Client: The target is a TIR domain-containing protein from Mycobacteriaceae: MARRVYFAFDYQDVFKVNQVRRAGQFVGVARSGFLDASQWEKLKLLDRAVIKRTIDTSLINTSVTVVVVGARTASREWVRYELDASIARGNGLLGVYLPGESGHPKPSALERVGAPLFNFDSQRFATWVETAALRAGRL

The starting nanobody, numbered sequentially like the target, is: QVQLQESGGGLVQPGGSLRLSCAASGFTLSKYAMRWYRQAPGEEREFVAFISEDGGRTNYADSVKGRFTISRDNGKNTLYLQMNSLKPEDTAVYFCVALNYYYPPSWGQGTQVTVSS

Folding the sequences together gives this model.
Amino acid sequence: MARRVYFAFDYQDVFKVNQVRRAGQFVGVARSGFLDASQWEKLKLLDRAVIKRTIDTSLINTSVTVVVVGARTASREWVRYELDASIARGNGLLGVYLPGESGHPKPSALERVGAPLFNFDSQRFATWVETAALRAGRL
Amino acid sequence: QVQLQESGGGLVQPGGSLRLSCAASGFTLSKYAMRWYRQAPGEEREFVAFISEDGGRTNYADSVKGRFTISRDNGKNTLYLQMNSLKPEDTAVYFCVALNYYYPPSWGQGTQVTVSS
């Protein structure tokens, strides 16, 4: 059974995030899918409780959360919520910059659990995800 | 070749103590975070304890907190699990795993702990 990985990201970055999620044999999960940013614009019009419930439901049966870091990712309210909820349920955490990028602000949730933020590497990514799972006590 | 070897398992009465060791060869343990896992017959592996690379962070499963202590001696390249106040529910095969983001996780072969009258 393939590992289920929750991806947290700024939805303006969705096309670059698709490169990251395809770098392993994972089932990628996100709060609104990976088609384009327009799906997220529609979700922002919903009540906050609905958004929280959508995130919480999407996290079910996931073991690792990967935050894909672009310029504004650390400041996004819903990314912070996703990471906090991931920690609360015991998911492993891992950060990667968007492919070809570096130097963007690190989400504070990564520091709180001692999780790394790497430059993206398509050949190392799957190993990073498996290590994050095991460090969090998830198989 | 990275290898981990657990030892120190055995048969012990309820309330007793055991100390498990996990000796590393083929690599420098101080560069790895370590976990103990256990697996009872017919069950999935479950985590027991964690220790960071420098030993500064530890955490434990709720079921063992206060009874088990994870520690490391990087000079001897060895990980330990001190198990006190053992209960029949602690009966399992205990595995150590070495975790470094630059290499695939390395598992030991396990050591049997049996707690019974």
């Amino acid at each position: 059974m393939a590992r289920r990985v929750y991806f947290a990201f700024d939805y303006q970055d969705v096309f670059k995030v698709n490169q990251v999620r395809r770098a392993g044999q994972f089932v990628g999960v996100a709060r609104s899918g990976f088609l384009d940013a327009s799906q997220w614009e529609k979700l922002k019009l919903l009540d906050r409780a609905v958004i929280k419930r959508t995130i919480d439901t999407s996290l079910i049966n996931t073991s690792v959360t990967v935050v894909v870091v672009g310029a504004r990712t650390a400041s996004r309210e819903w990314v912070r919520y996703e990471l906090d909820a991931s920690i609360a349920r015991g998911n492993g955490l891992l950060g990667v910059y968007l492919p070809g990028e570096s130097g963007h602000p690190k989400p504070s949730a990564l520091e709180r659990v001692g999780a790394p933020l790497f430059n993206f590497d398509s050949q190392r990514f799957a190993t990073w995800v498996e290590t994050a799972a095991l460090r969090a006590g998830r198989l | 070749q990275v290898q981990l070897q657990e030892s120190g398992g055995g048969l012990v009465q309820p309330g007793g103590s055991l100390r498990l060791s996990c000796a590393a060869s083929g690599f420098t343990l101080s560069k790895y975070a370590m976990r103990w896992y256990r697996q009872a017959p017919g069950e999935e592996r479950e985590f027991v304890a964690f220790i960071s690379e420098d030993g500064g962070r530890t955490n434990y499963a709720d079921s063992v907190k206060g009874r088990f202590t994870i520690s490391r001696d990087n000079g001897k390249n060895t990980l330990y699990l001190q198990m006190n106040s053992l209960k029949p529910e602690d009966t399992a095969v205990y595995f150590c795993v070495a975790l470094n983001y630059y290499y695939p996780p390395s598992w030991g072969q396990g050591t049997q702990v049996t707690v019974s009258s």

Consultant: Every structure and outcome here is a computed prediction, not a measurement.

Client: What does N100S do in the first round?

Consultant: It scores below the starting design, which stays the template. The binder's Asn100, in CDR3, only grazes target Thr131, yet with serine the binding mode becomes uncertain. So slight a contact doesn't explain the drop.

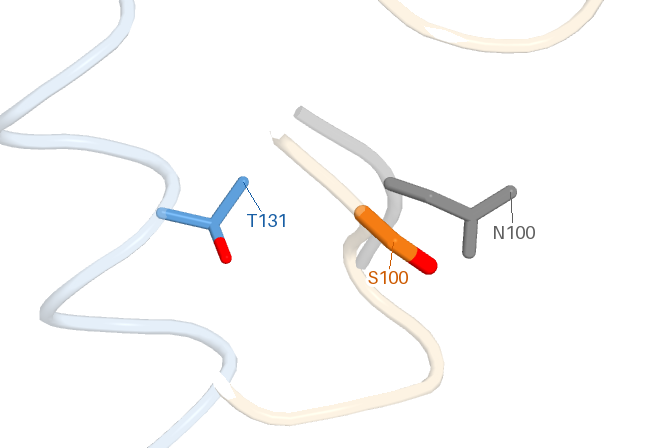
N100S beside target Thr131, with the old side chain gray, the new one orange and target residues blue. In every panel, a dashed line is a polar contact in that particular model; only those that persist from model to model count as bonds in the text.

Client: What about A33F, V97I, Y101S and Y103H together?

Consultant: That set is predicted to be very damaging, and no reliable pose emerges. The binder's Ala33, Val97 and Tyr103 only skim the target. Its Tyr101, however, lies against target Pro116, Phe118, Trp128, Thr131, Ala132 and Arg135. Losing that ring is a plausible cause, though this round cannot single it out.

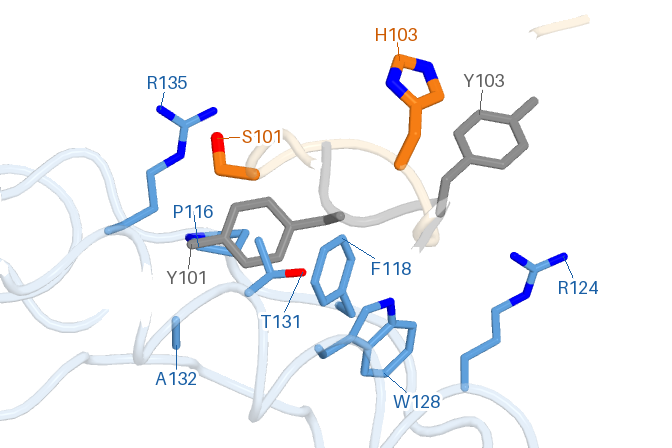
Y101S and Y103H with target Pro116, Phe118, Arg124, Trp128, Thr131, Ala132 and Arg135.

Client: And T58K, in CDR2?

Consultant: It is predicted to be tolerated, scoring level with the template, and is not kept. Neither threonine nor lysine makes lasting contact with the target. The binder's neighboring Arg57 now sits near the like-charged target Arg135, at no evident cost.

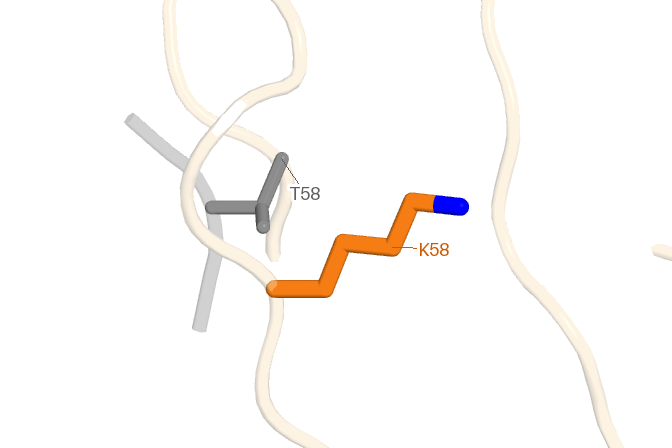
T58K, with no target residue close enough to be drawn.

Client: How do A33V, R35N, R57Y and L99E fare?

Consultant: They score far below the template, leaving the placement in doubt. The binder's Ala33 and Arg57 are marginal contacts, but its Arg35, in CDR1, hydrogen-bonds to the backbone of target Leu134 and Arg135. Its Leu99, in CDR3, rests on those same helix residues. Glutamate may suit that partly greasy surface poorly, but the blame cannot be divided.

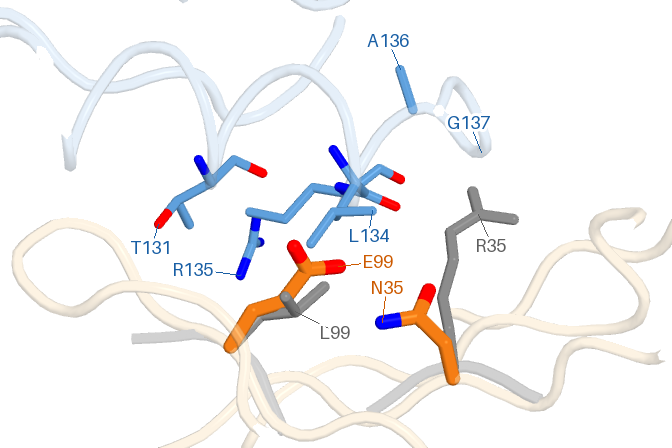
L99E and R35N, laid onto the earlier pose, with target Thr131, Leu134, Arg135, Ala136 and Gly137.

Client: What happens with Y101E alone?

Consultant: The nanobody is predicted to bind far more weakly, with no dependable pose. The tyrosine spans a largely nonpolar patch that includes target Pro116, Phe118 and Trp128. Glutamate probably covers too little of it and brings a charge that is costly to bury.

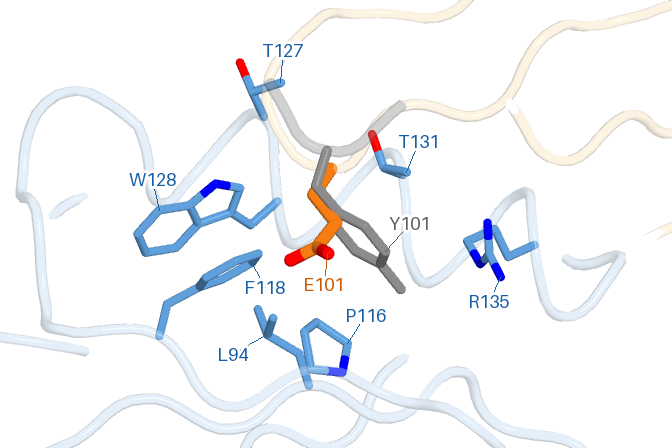
Y101E, laid onto the earlier pose, with target residues including Pro116, Phe118, Trp128 and Arg135.

Client: And Y101L?

Consultant: This too is expected to be a much weaker binder, and its placement is unresolved. Leucine is uncharged and hydrophobic, so greasiness alone seems insufficient. The patch may need the tyrosine's reach and flat face.

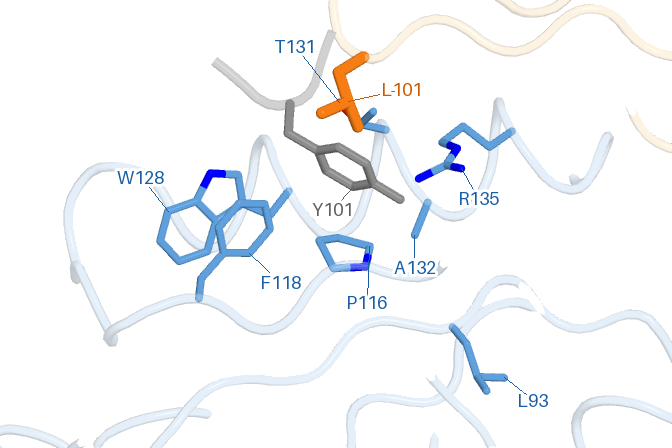
Y101L with target residues including Pro116, Phe118, Trp128 and Thr131.

Client: What does L99D do?

Consultant: It is expected to hurt badly. Leucine's packing against target Leu134 and Arg135 gives way to an uncertain pose. Aspartate might in principle pair with the arginine, but it is short and charged, and presumably cannot replace the nonpolar contact.

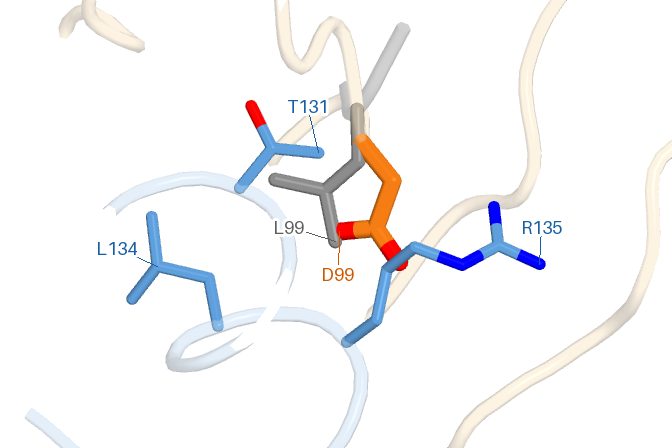
L99D, laid onto the earlier pose, with target Thr131, Leu134 and Arg135.

Client: How about Y101I?

Consultant: It scores far below the template, again without a trustworthy pose. Isoleucine branches close to the backbone and has no ring to lay against target Phe118 and Trp128. That fits the idea that this site wants a large aromatic residue.

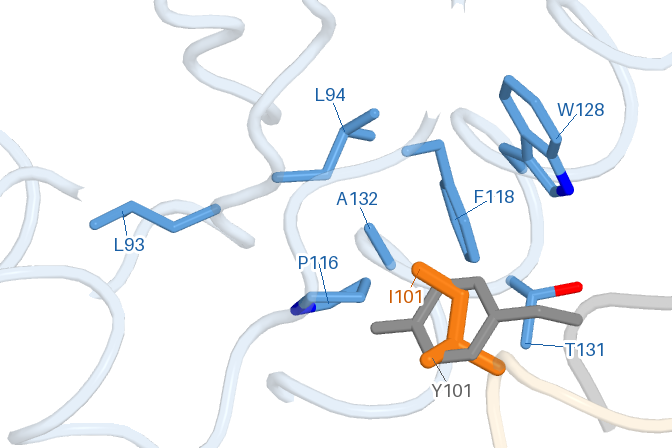
Y101I with target residues including Pro116, Phe118, Trp128 and Ala132.

Client: What comes of F50L, in CDR2?

Consultant: It is predicted to be advantageous and becomes the template. Both side chains merely brush target Arg135, so the direct contact explains little. Elsewhere, the binder's framework Tyr37 gains packing on target Leu134 and a hydrogen bond to the backbone of Arg138, although binder Arg35 comes close to the like-charged target Arg135. The smaller residue may let the framework settle differently.

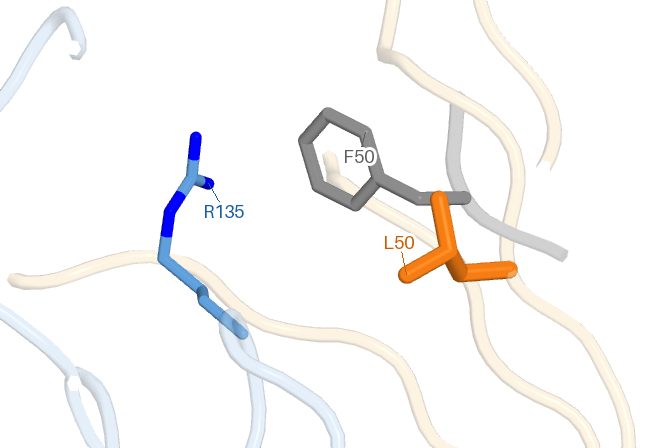
F50L beside target Arg135.

Client: What about R35G, L99D, N100Q and Y102M on that template?

Consultant: The combination is predicted to be severely damaging, with no convincing pose. It replaces the binder's Arg35 and Leu99, both touching target Arg135, along with the peripheral Asn100 and with Tyr102, whose backbone hydrogen-bonds to target Arg124. L99D hurt alone earlier and could suffice, but the others are not isolated here.

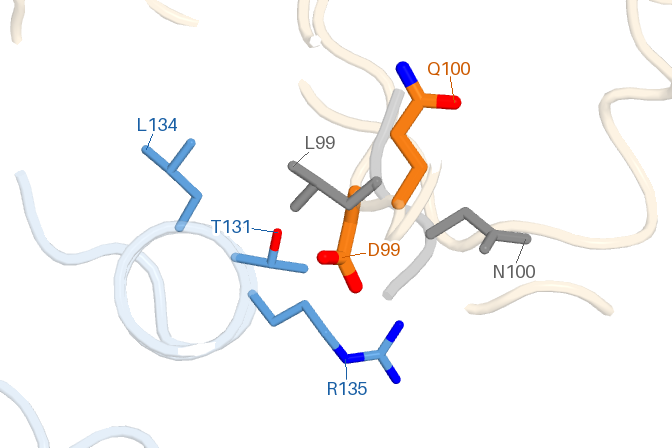
L99D and N100Q, laid onto the earlier pose, with target Thr131, Leu134 and Arg135.

Client: And L99D by itself, now that the binder has Leu50?

Consultant: It is again predicted to bind much more weakly. The pose is as doubtful as before, so F50L does not appear to make up for losing leucine's contact with target Leu134 and Arg135.

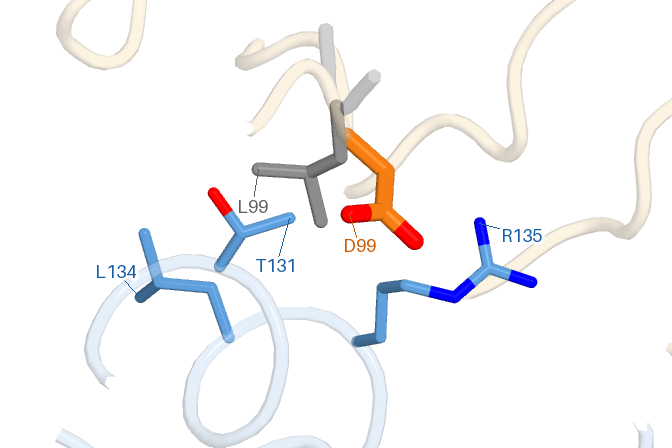
L99D, laid onto the earlier pose, beside target Thr131, Leu134 and Arg135.

Client: What does L99I do?

Consultant: It scores far below the template. Isoleucine still lies against target Leu134 and Arg135, but the binder's Tyr37 loses its hydrogen bond to the backbone of target Arg138. The contacts hardly account for so large a drop. I infer that leucine's exact shape matters as well as its hydrophobicity.

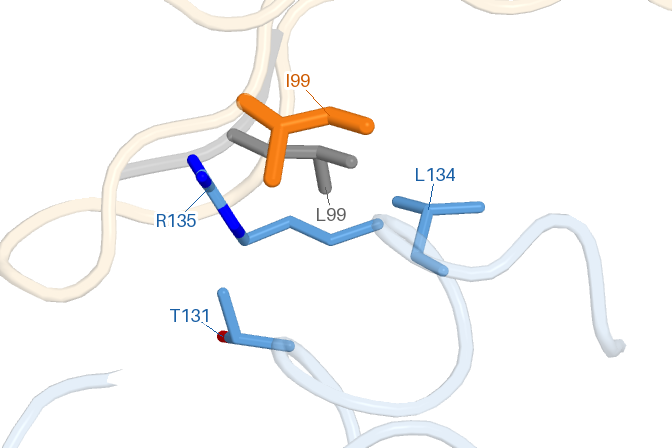
L99I with target Thr131, Leu134 and Arg135.

Client: And Y102R, in CDR3?

Consultant: This is expected to be a stronger binder, and it becomes the template. Both residues hydrogen-bond to target Arg124 through their own backbone, which needs no particular side chain. The unchanged contact leaves the gain unexplained.

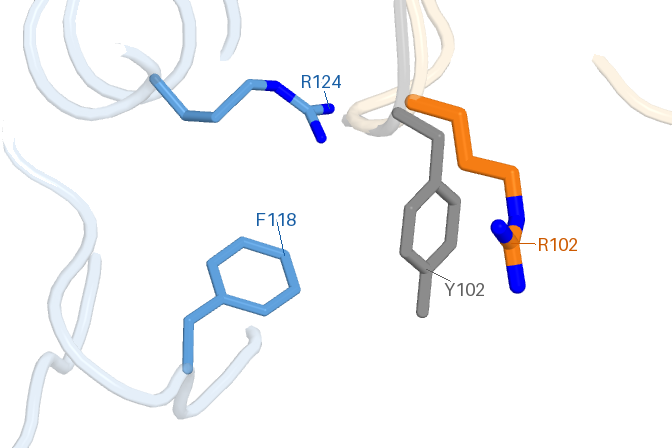
Y102R with target Phe118 and Arg124.

Client: How do L99N, N100V, Y101E and R102S do together?

Consultant: They are expected to hurt greatly, and no pose is reliable. This stretch of CDR3 loses the leucine on target Leu134 and the tyrosine on target Phe118 and Trp128. Both positions have been sensitive to single mutations, so little can be learned about the binder's Val100 or Ser102.

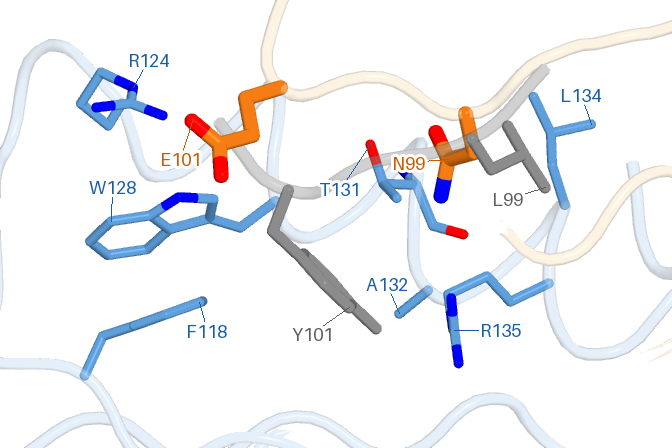
Y101E and L99N, laid onto the earlier pose, with target residues including Phe118, Trp128, Leu134 and Arg135.

Client: What about R35G alone?

Consultant: It is predicted to be tolerated, scoring about the same, and the template stays. Glycine gives up the arginine's hydrogen bonds to the backbone of target Leu134 and Arg135. Binder Tyr37 also loses its bond to target Arg138, and binder Tyr101 its backbone bond to target Trp128. In exchange, binder Leu50 settles against target Arg135, and a positive charge beside that residue disappears. These effects may roughly cancel.

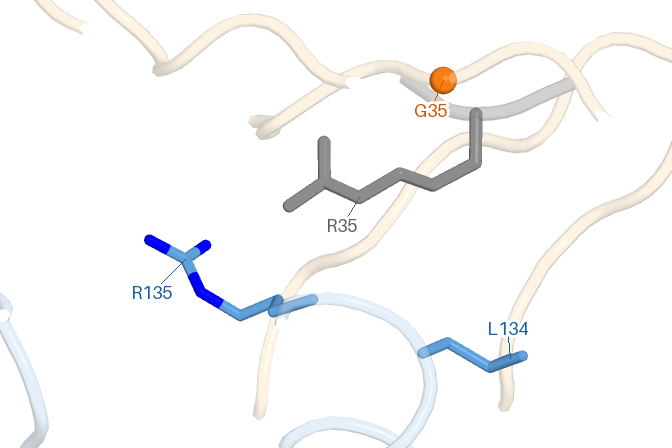
R35G with target Leu134 and Arg135.

Client: And R35G, L50F, N100S and Y103E together?

Consultant: They score above the template and are carried forward. With the binder's Arg35 gone, its restored Phe50 leans on target Arg135, and its Tyr101 gains a hydrogen bond to that residue. Binder Tyr37 loses its contacts with target Gly137 and Arg138. Ser100 and Glu103 on the binder only graze the target helix around Thr131.

Glycine may make room for the ring, and glutamate may suit the arginine-rich surface, but no single mutation can take the credit. N100S hurt on its own earlier and F50L helped, so context seems to matter.

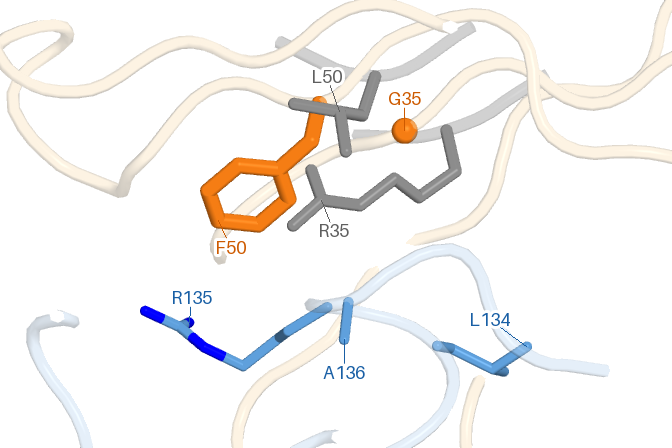
R35G and L50F with target Leu134, Arg135 and Ala136.

Client: Which design is best overall?

Consultant: That one, which differs from the start by R35G, N100S, Y102R and Y103E. It scores far above the starting design, and its predicted interface is confident.

Its sequence is: QVQLQESGGGLVQPGGSLRLSCAASGFTLSKYAMGWYRQAPGEEREFVAFISEDGGRTNYADSVKGRFTISRDNGKNTLYLQMNSLKPEDTAVYFCVALSYREPPSWGQGTQVTVSS

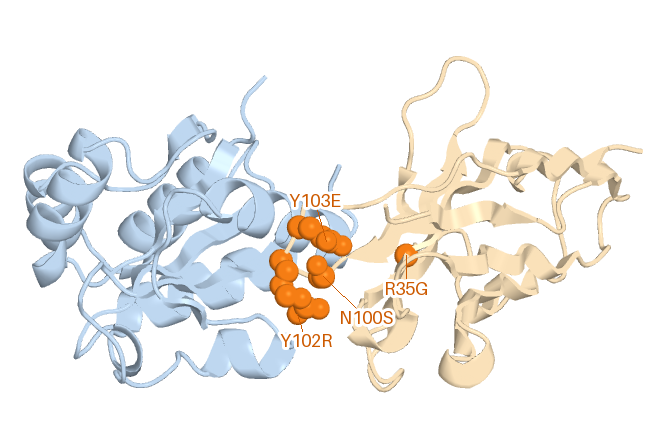
The final complex, with the target pale blue, the binder pale orange and side chains that differ from the start as orange spheres.

Client: What does this target want from a binder?

Consultant: The predictions favor two CDR3 anchors: Tyr101 across the patch around target Pro116, Phe118 and Trp128, and Leu99 against target Leu134 and Arg135. Avoid acidic or aliphatic replacements at binder position 101, and aspartate or even isoleucine at 99.

In the best model, the binder's Tyr37, Pro105 and Trp107 add nonpolar packing around target Leu134, and its Phe47 covers target Gly137. Target Arg135 meets a ring from binder Phe50 and a salt bridge from binder Glu53. Apart from position 50, these supporting residues were never varied, so their value is inferred from contacts.

Elsewhere on the binder, arginine is favored over tyrosine at 102, Arg35 appears dispensable, and the choices at 50 and 100 seem to depend on the surrounding residues.